Designing a nanobody against a DUF835 protein

The target is a DUF835 domain-containing protein from Acidiplasma: MGFLRIIKTDRSSINSLLSRYKIGKILISDGIILDKTVLNYNVKIQRVLTPYQLENILINSHEGSFLIVISTITLESWDTMELSVVSDLIRRMVAYGNDIVINLAGPETLNCEMIQ

The starting nanobody, numbered sequentially along its chain, is: DVQLVESGGGLVQPGGSLRLSCAASGRTSRIKAMGWFRQAPGKAREFVVAIAPDGFKADAVSLEGRFTISRDNAKNTVYLQINSLRPEDTAVYYCASRTSGPILTLIGEDKYDYWGQGTLVTVSS

A model of the two together, with the target as the first chain:
Amino acid sequence: MGFLRIIKTDRSSINSLLSRYKIGKILISDGIILDKTVLNYNVKIQRVLTPYQLENILINSHEGSFLIVISTITLESWDTMELSVVSDLIRRMVAYGNDIVINLAGPETLNCEMIQ
Amino acid sequence: DVQLVESGGGLVQPGGSLRLSCAASGRTSRIKAMGWFRQAPGKAREFVVAIAPDGFKADAVSLEGRFTISRDNAKNTVYLQINSLRPEDTAVYYCASRTSGPILTLIGEDKYDYWGQGTLVTVSS
């Protein structure tokens, strides 16, 4: 059994998460910009634009540990049915021993992202 | 409609433990997730932990396993075990329930339909 952990913070916490968890792959939603310091970690990085794409990436990924960074705007734009499919996949992955950390970029971070 | 009643809050010393309870009544068969949120003085309410009917759990990163949620389906009651209490855990703890939603939205307080009155936990020496 793996775990699912969730945090609602700005993107400045990503290095803290990488130093704290042994993450194999980072998945970032549209509008998320990672600091260059993430390249100091042995991680794969992949952009996700849709829940369908997120599902496909997770199905084909074998890293065993994932950091998913999603802005609240992106999450709210995604269809509820597609979100349910990805959510069910994440539940099964955790049950199978995958560790998953989800970082939701909150409304405070939203104002920064909209400026960009 | 669902009514939620928290209990078990109080004053504890740093390093101590506390167990909060949330008893659900009313149309409890429609509950698809129950969770705990907390609000420290002067802060926004934040997600702590949630549990689905099948026992699947998600917790906040900042808690690092110090907070354990469990449920007793026969009593329609959810428990929050808080260990290794720190002064920063001082807050009003709220129980909440929702009737649907994917796990990606468990952290969103606006997705929870029913809320308890809250129970105060104070951690001080």

Every structure and effect described here comes from computational prediction, and none has been measured.

The first mutant has serine in place of Asp59 in CDR2 and aspartate in place of Thr105 in CDR3. The predicted outcome is a large loss of affinity. In the parent, the starting design, Asp59 makes backbone hydrogen bonds with target strand residues Leu4 and Ile6 and a salt bridge with Arg5. Thr105 only grazes target Leu75. The mutant has no reliable pose, so its contacts are unknown, but losing the salt bridge or bringing a charge near leucine could be costly. The parent stays.

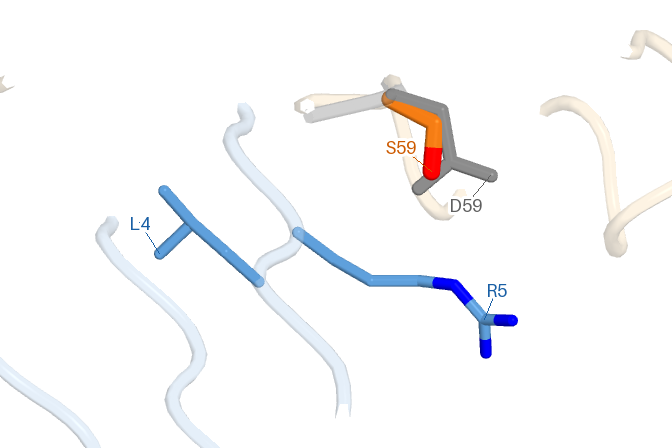
Serine in place of Asp59, laid onto the parent's pose near target Leu4 and Arg5, with the old side chain gray, the new one orange and target residues blue. Here and below, any dashes link polar atoms that lie close in one sampled model; only those that persist from model to model count as bonds in the text.

Now take lysine in place of Asp54 in CDR2, with phenylalanine in place of Leu104 and alanine in place of Glu109 in CDR3. According to the structural model, these greatly increase binding. Leu104 lies against target Leu83, Ile90 and Ile102; the phenylalanine keeps those partners and also reaches Ile70, Leu75 and Val86. Lys54 gives up a salt bridge with target Arg91, and position 109 has no lasting contact either way. Better filling of a hydrophobic pocket is the likeliest explanation, though no mutation is isolated. This mutant becomes the parent.

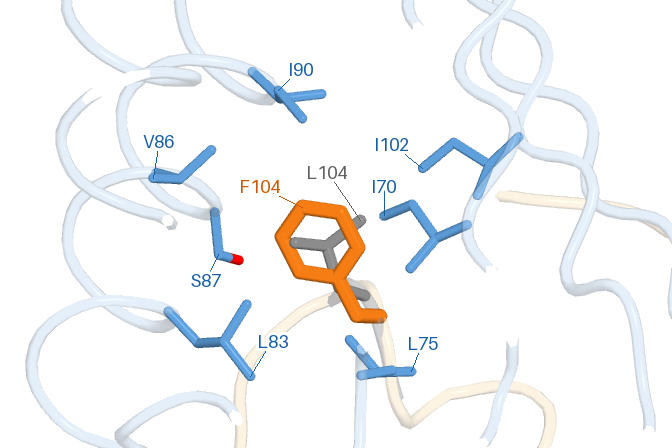
Phenylalanine in place of Leu104, among target Ile70, Leu75, Leu83, Val86, Ser87, Ile90 and Ile102.

Tryptophan in place of Phe56 in CDR2, together with valine in place of Phe104, is predicted to destabilize the complex severely. The parent's Phe56 rests on target Leu4, Arg91 and Val94, while Phe104 occupies the pocket. The mutant cannot be placed with confidence. Tryptophan may be too bulky for its site, or valine too short to reach the pocket's walls. We keep the parent.

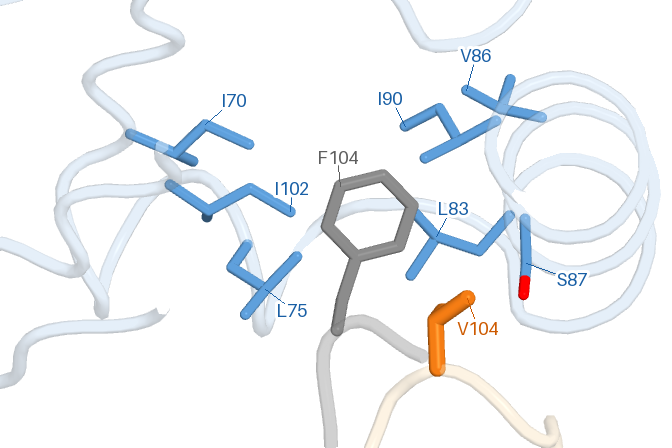
Valine in place of Phe104, laid onto the parent's pose near target Ile70, Leu75, Leu83 and Ile90.

With leucine in place of Ala52 in CDR2 and isoleucine in place of Pro102 in CDR3, the target is predicted to be engaged far better than by the parent. Alanine hardly reaches target Arg91, whereas leucine lies against it. Pro102 touches target Leu83, and isoleucine adds Thr80 and Ser84. Binder Phe104 also gains target Leu54, while Asp59 loses its salt bridge with target Arg5. Wider coverage of the helical surface plausibly explains the gain. Both mutations pass into the new parent.

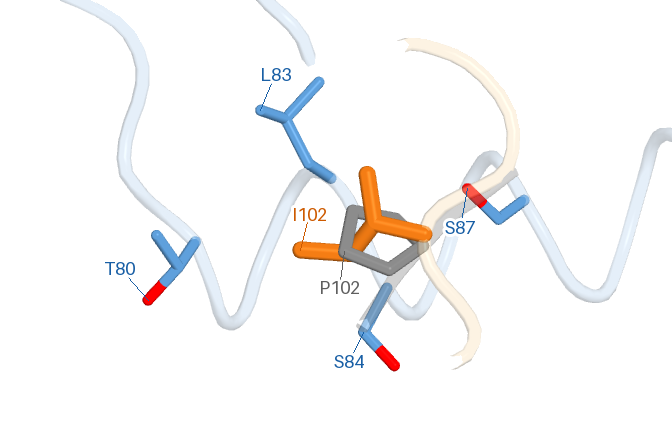
Isoleucine in place of Pro102, beside target Thr80, Leu83, Ser84 and Ser87.

For serine in place of Pro53 in CDR2 and proline in place of Leu106 in CDR3, the prediction is a large loss of affinity. In the parent, the backbone of Pro53 hydrogen bonds to target Arg91, and Leu106 touches target Ile6. No dependable pose emerges for the mutant. Proline restricts the backbone, so removing one and introducing another may reshape both loops. The parent is retained.

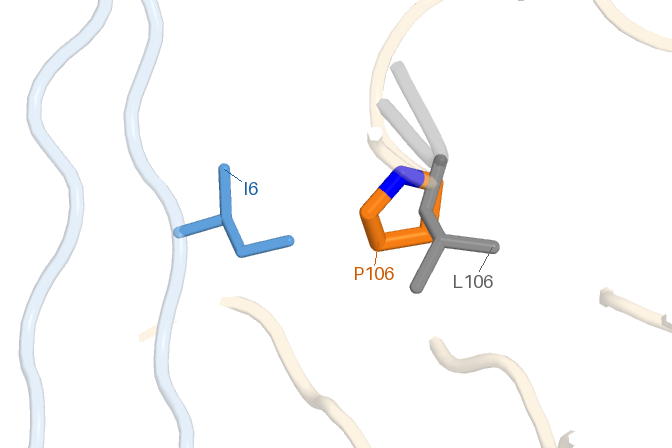
Proline in place of Leu106, laid onto the parent's pose near target Ile6.

Next come isoleucine in place of Ala58 in CDR2, isoleucine in place of Phe104, and alanine in place of Ile107 in CDR3. In the model, they sharply decrease binding. The parent's Ala58 meets target Leu4, and Ile107 covers target Ile6, Ile7 and Lys8. The mutant's pose is uncertain, but shrinking residues 104 and 107 probably removes nonpolar contact from pocket and strand at once. The parent stands.

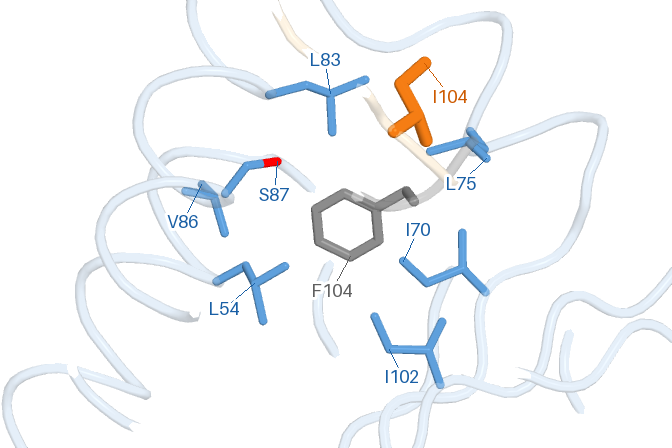
Isoleucine in place of Phe104, laid onto the parent's pose near target Leu54, Ile70, Leu75 and Leu83.

Aspartate in place of Leu52 and tyrosine in place of Lys57, both in CDR2, leave the predicted stability of the complex about the same. Aspartate trades packing against target Arg91 for a salt bridge with it, and residue 57 only brushes target Leu4 in either form. Arginine offers both a hydrocarbon stem and a charged tip, which may be why two such different partners suit it. Neither mutation is kept.

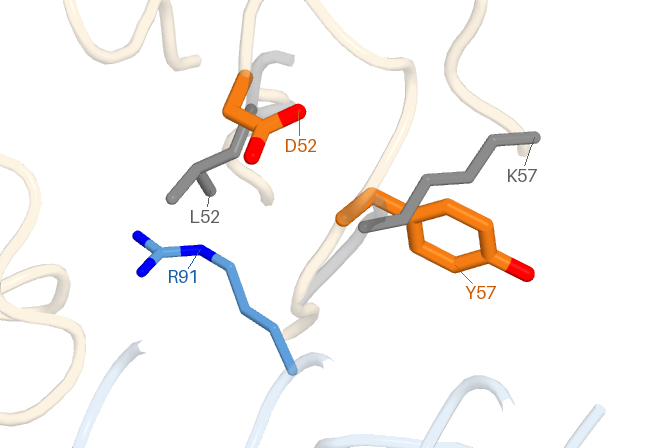
Aspartate in place of Leu52 and tyrosine in place of Lys57, with target Arg91.

With glutamine in place of Leu52, valine in place of Ala58 and histidine in place of Leu106, the modelled engagement is far worse than the parent's. Glutamine hydrogen bonds to target Arg91, valine touches target Ile6 as well as Leu4, and histidine loses the contact that Leu106 makes with Ile6. Binder Gly101 gains a backbone hydrogen bond to Arg91 as Pro53 loses one. The loss of Leu106 is a suspect, but these modest changes do not readily explain so large a drop. The parent stays.

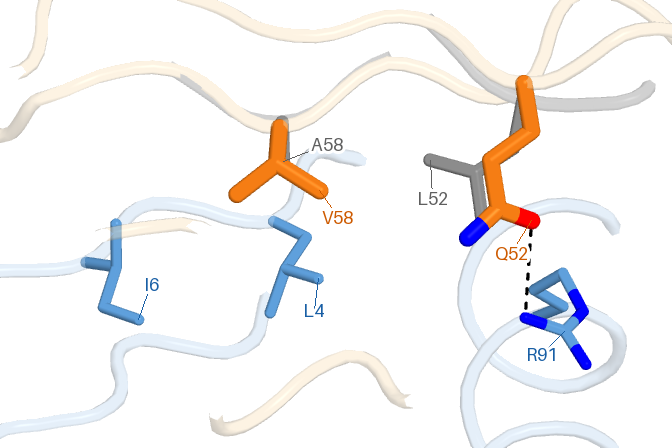
Valine in place of Ala58 and glutamine in place of Leu52, with target Leu4, Ile6 and Arg91.

Consider phenylalanine in place of binder Ile102, isoleucine in place of Phe104 and serine in place of Leu106. The predicted result is a large loss of affinity. In the parent these CDR3 residues meet the target's helical surface, its pocket and Ile6, respectively. The mutant has no trustworthy pose. A ring at 102 evidently does not compensate for the other changes, and may itself fit poorly. We keep the parent.

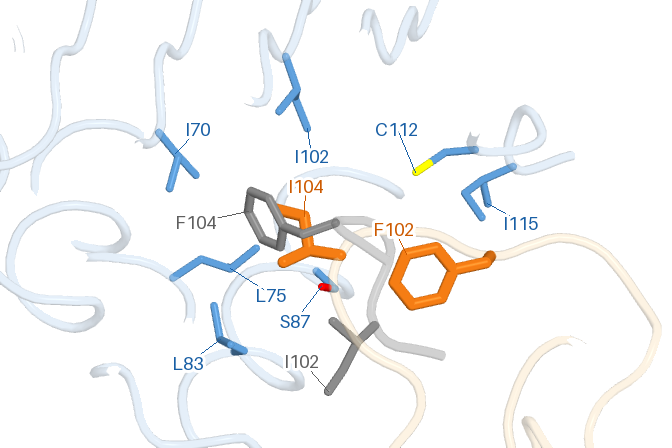
Isoleucine in place of Phe104 and phenylalanine in place of binder Ile102, with target Ile70, Leu75, Leu83 and Ser87.

Another mutant has tryptophan in place of Lys57, glutamate in place of Asp59, and glutamine in place of Ile103 in CDR3. The structural model has it binding much more weakly. The parent's Lys57 is marginal, and Asp59 pairs with the target strand through its backbone. Ile103 sits against target Leu4, Ser87, Ile90, Arg91 and Ile102, with a backbone hydrogen bond to Ser87. With the mutant's pose unresolved, a polar amide in this largely nonpolar site is only one candidate cause. Nothing carries forward.

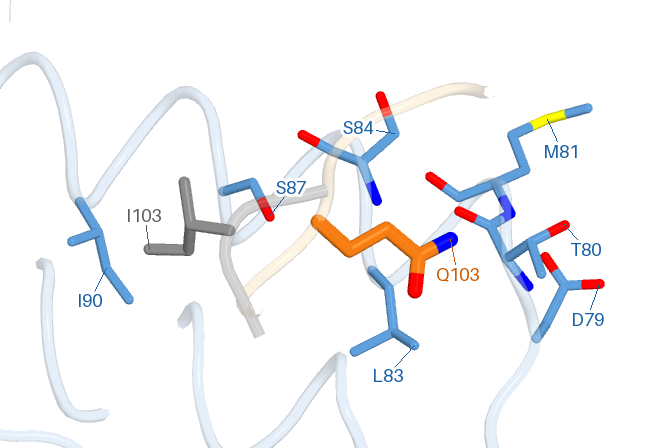
Glutamine in place of Ile103, laid onto the parent's pose, with target Thr80, Leu83, Ser84, Ser87 and Ile90.

Serine in place of Arg98 and valine in place of Ile103, both in CDR3, leave the complex about as stable as before in the prediction. Residue 98 makes no persistent contact in either form. Valine no longer reaches target Ile102 but keeps isoleucine's other partners and the hydrogen bond to Ser87. A slightly smaller branched hydrophobe thus appears sufficient. The parent is unchanged.

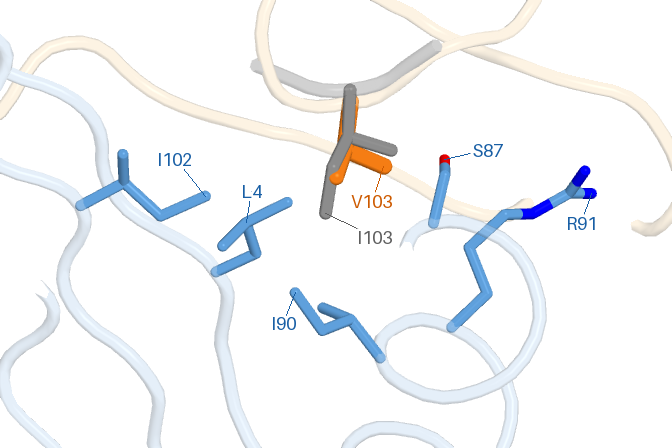
Valine in place of Ile103, with target Leu4, Ser87, Ile90, Arg91 and Ile102.

With valine in place of Asp59, histidine in place of Gly101 in CDR3 and tyrosine in place of Phe104, the target is expected to be engaged far worse. In the parent, Asp59 pairs with the target strand, Gly101 skims target Ser87, and Phe104 is surrounded by hydrophobic side chains. The model finds no convincing pose. Tyrosine's hydroxyl may lack a partner in the pocket, though histidine could also crowd the loop, or valine disturb the strand pairing. The parent remains.

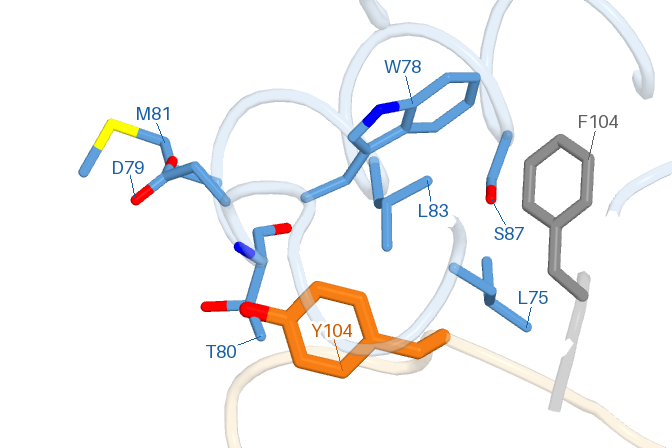
Tyrosine in place of Phe104, laid onto the parent's pose, with target Leu75, Trp78, Leu83 and Ser87.

For asparagine in place of Ile103 and tyrosine in place of Phe104, the computed outcome is a large loss of affinity. Both parent residues make extensive nonpolar contact, sharing target Ile90 and Ile102, and the mutant's pose is unreliable. Burying polar groups costs their hydrogen bonds to water, which would fit this result and the earlier mutants with Gln103 or Tyr104. We keep the parent.

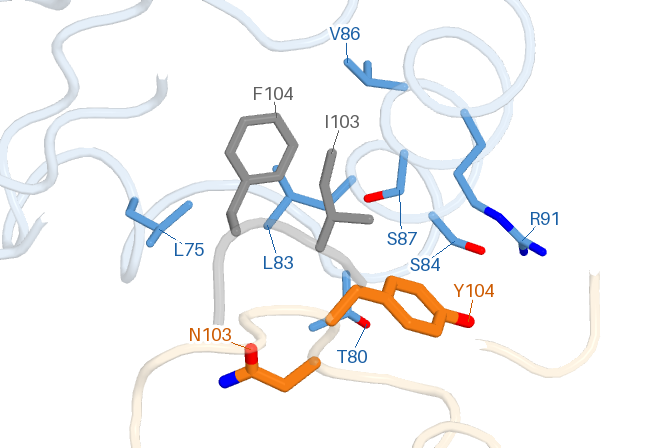
Tyrosine in place of Phe104 and asparagine in place of Ile103, laid onto the parent's pose near target Leu75, Leu83, Ser87 and Arg91.

Now put aspartate in place of Lys54 and valine in place of Ala58. According to the model, this increases binding. Lys54 has no stable partner, whereas aspartate restores the salt bridge with target Arg91. Valine adds target Ile6 to alanine's contact with Leu4, and binder framework residue Phe47 now meets Ile6 too. A few contacts lapse, including the hydrogen bond from binder Pro53. Both mutations may contribute, and the result suggests that Val58 was not the main problem when it came with Gln52 and His106. This mutant becomes the parent.

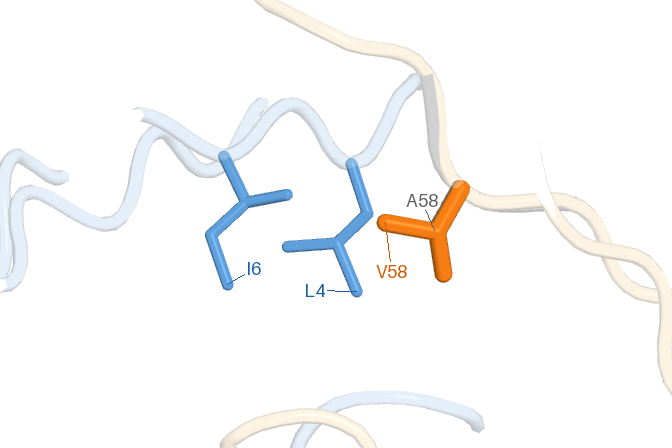
Valine in place of Ala58, beside target Leu4 and Ile6.

Valine in place of binder Ile102 and valine in place of Ile103 leave the predicted stability essentially unchanged. Val102 keeps target Ser84 and adds Leu83. Val103 loses target Ile90 and Ile102 but retains Leu4, Arg91 and the hydrogen bond to Ser87. Both positions seem to tolerate one carbon fewer, and the parent stays.

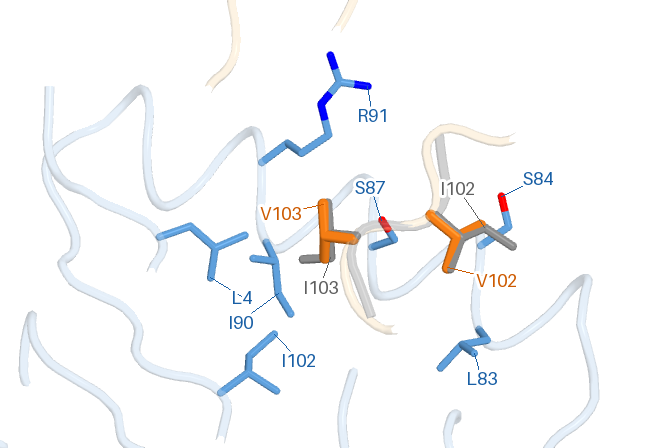
Valines in place of binder Ile102 and Ile103, with target Leu4, Leu83, Ser84, Ser87, Ile90 and Arg91.

The best design is that parent, which differs from the start by Leu52, Val58, Ile102, Phe104 and Ala109. It has a confidently modelled interface and is predicted to bind far better than the starting nanobody.

Its sequence is: DVQLVESGGGLVQPGGSLRLSCAASGRTSRIKAMGWFRQAPGKAREFVVAILPDGFKVDAVSLEGRFTISRDNAKNTVYLQINSLRPEDTAVYYCASRTSGIIFTLIGADKYDYWGQGTLVTVSS

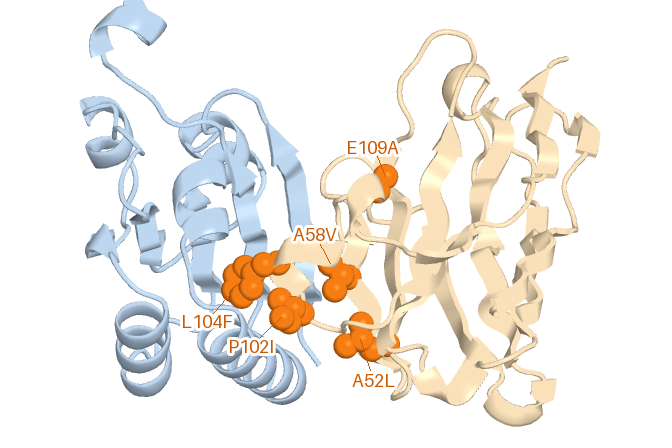
The final complex, with the target pale blue, the binder pale orange and the side chains that differ from the start as orange spheres.

The predictions favor a binder that fills the hydrophobic pocket while pairing with the target strand. At binder position 104, they favor phenylalanine, among target Ile70, Leu75, Leu83, Val86, Ile90 and Ile102. Beside it, binder positions 102 and 103 suit isoleucine or valine. Target Arg91 is served by an aspartate at binder 54 and packing from Leu52 and Phe56. Along the strand, binder Asp59 and framework Val61 supply backbone hydrogen bonds, Phe47, Val58 and Ile107 cover target Ile6, and framework Glu64 forms salt bridges with target Arg5 and Arg20.

The predictions argue against polar residues at binder 103, against valine, isoleucine or tyrosine at 104, and against replacing Asp59 or Leu106. Each of these changes came with other mutations, so the warnings are inferences.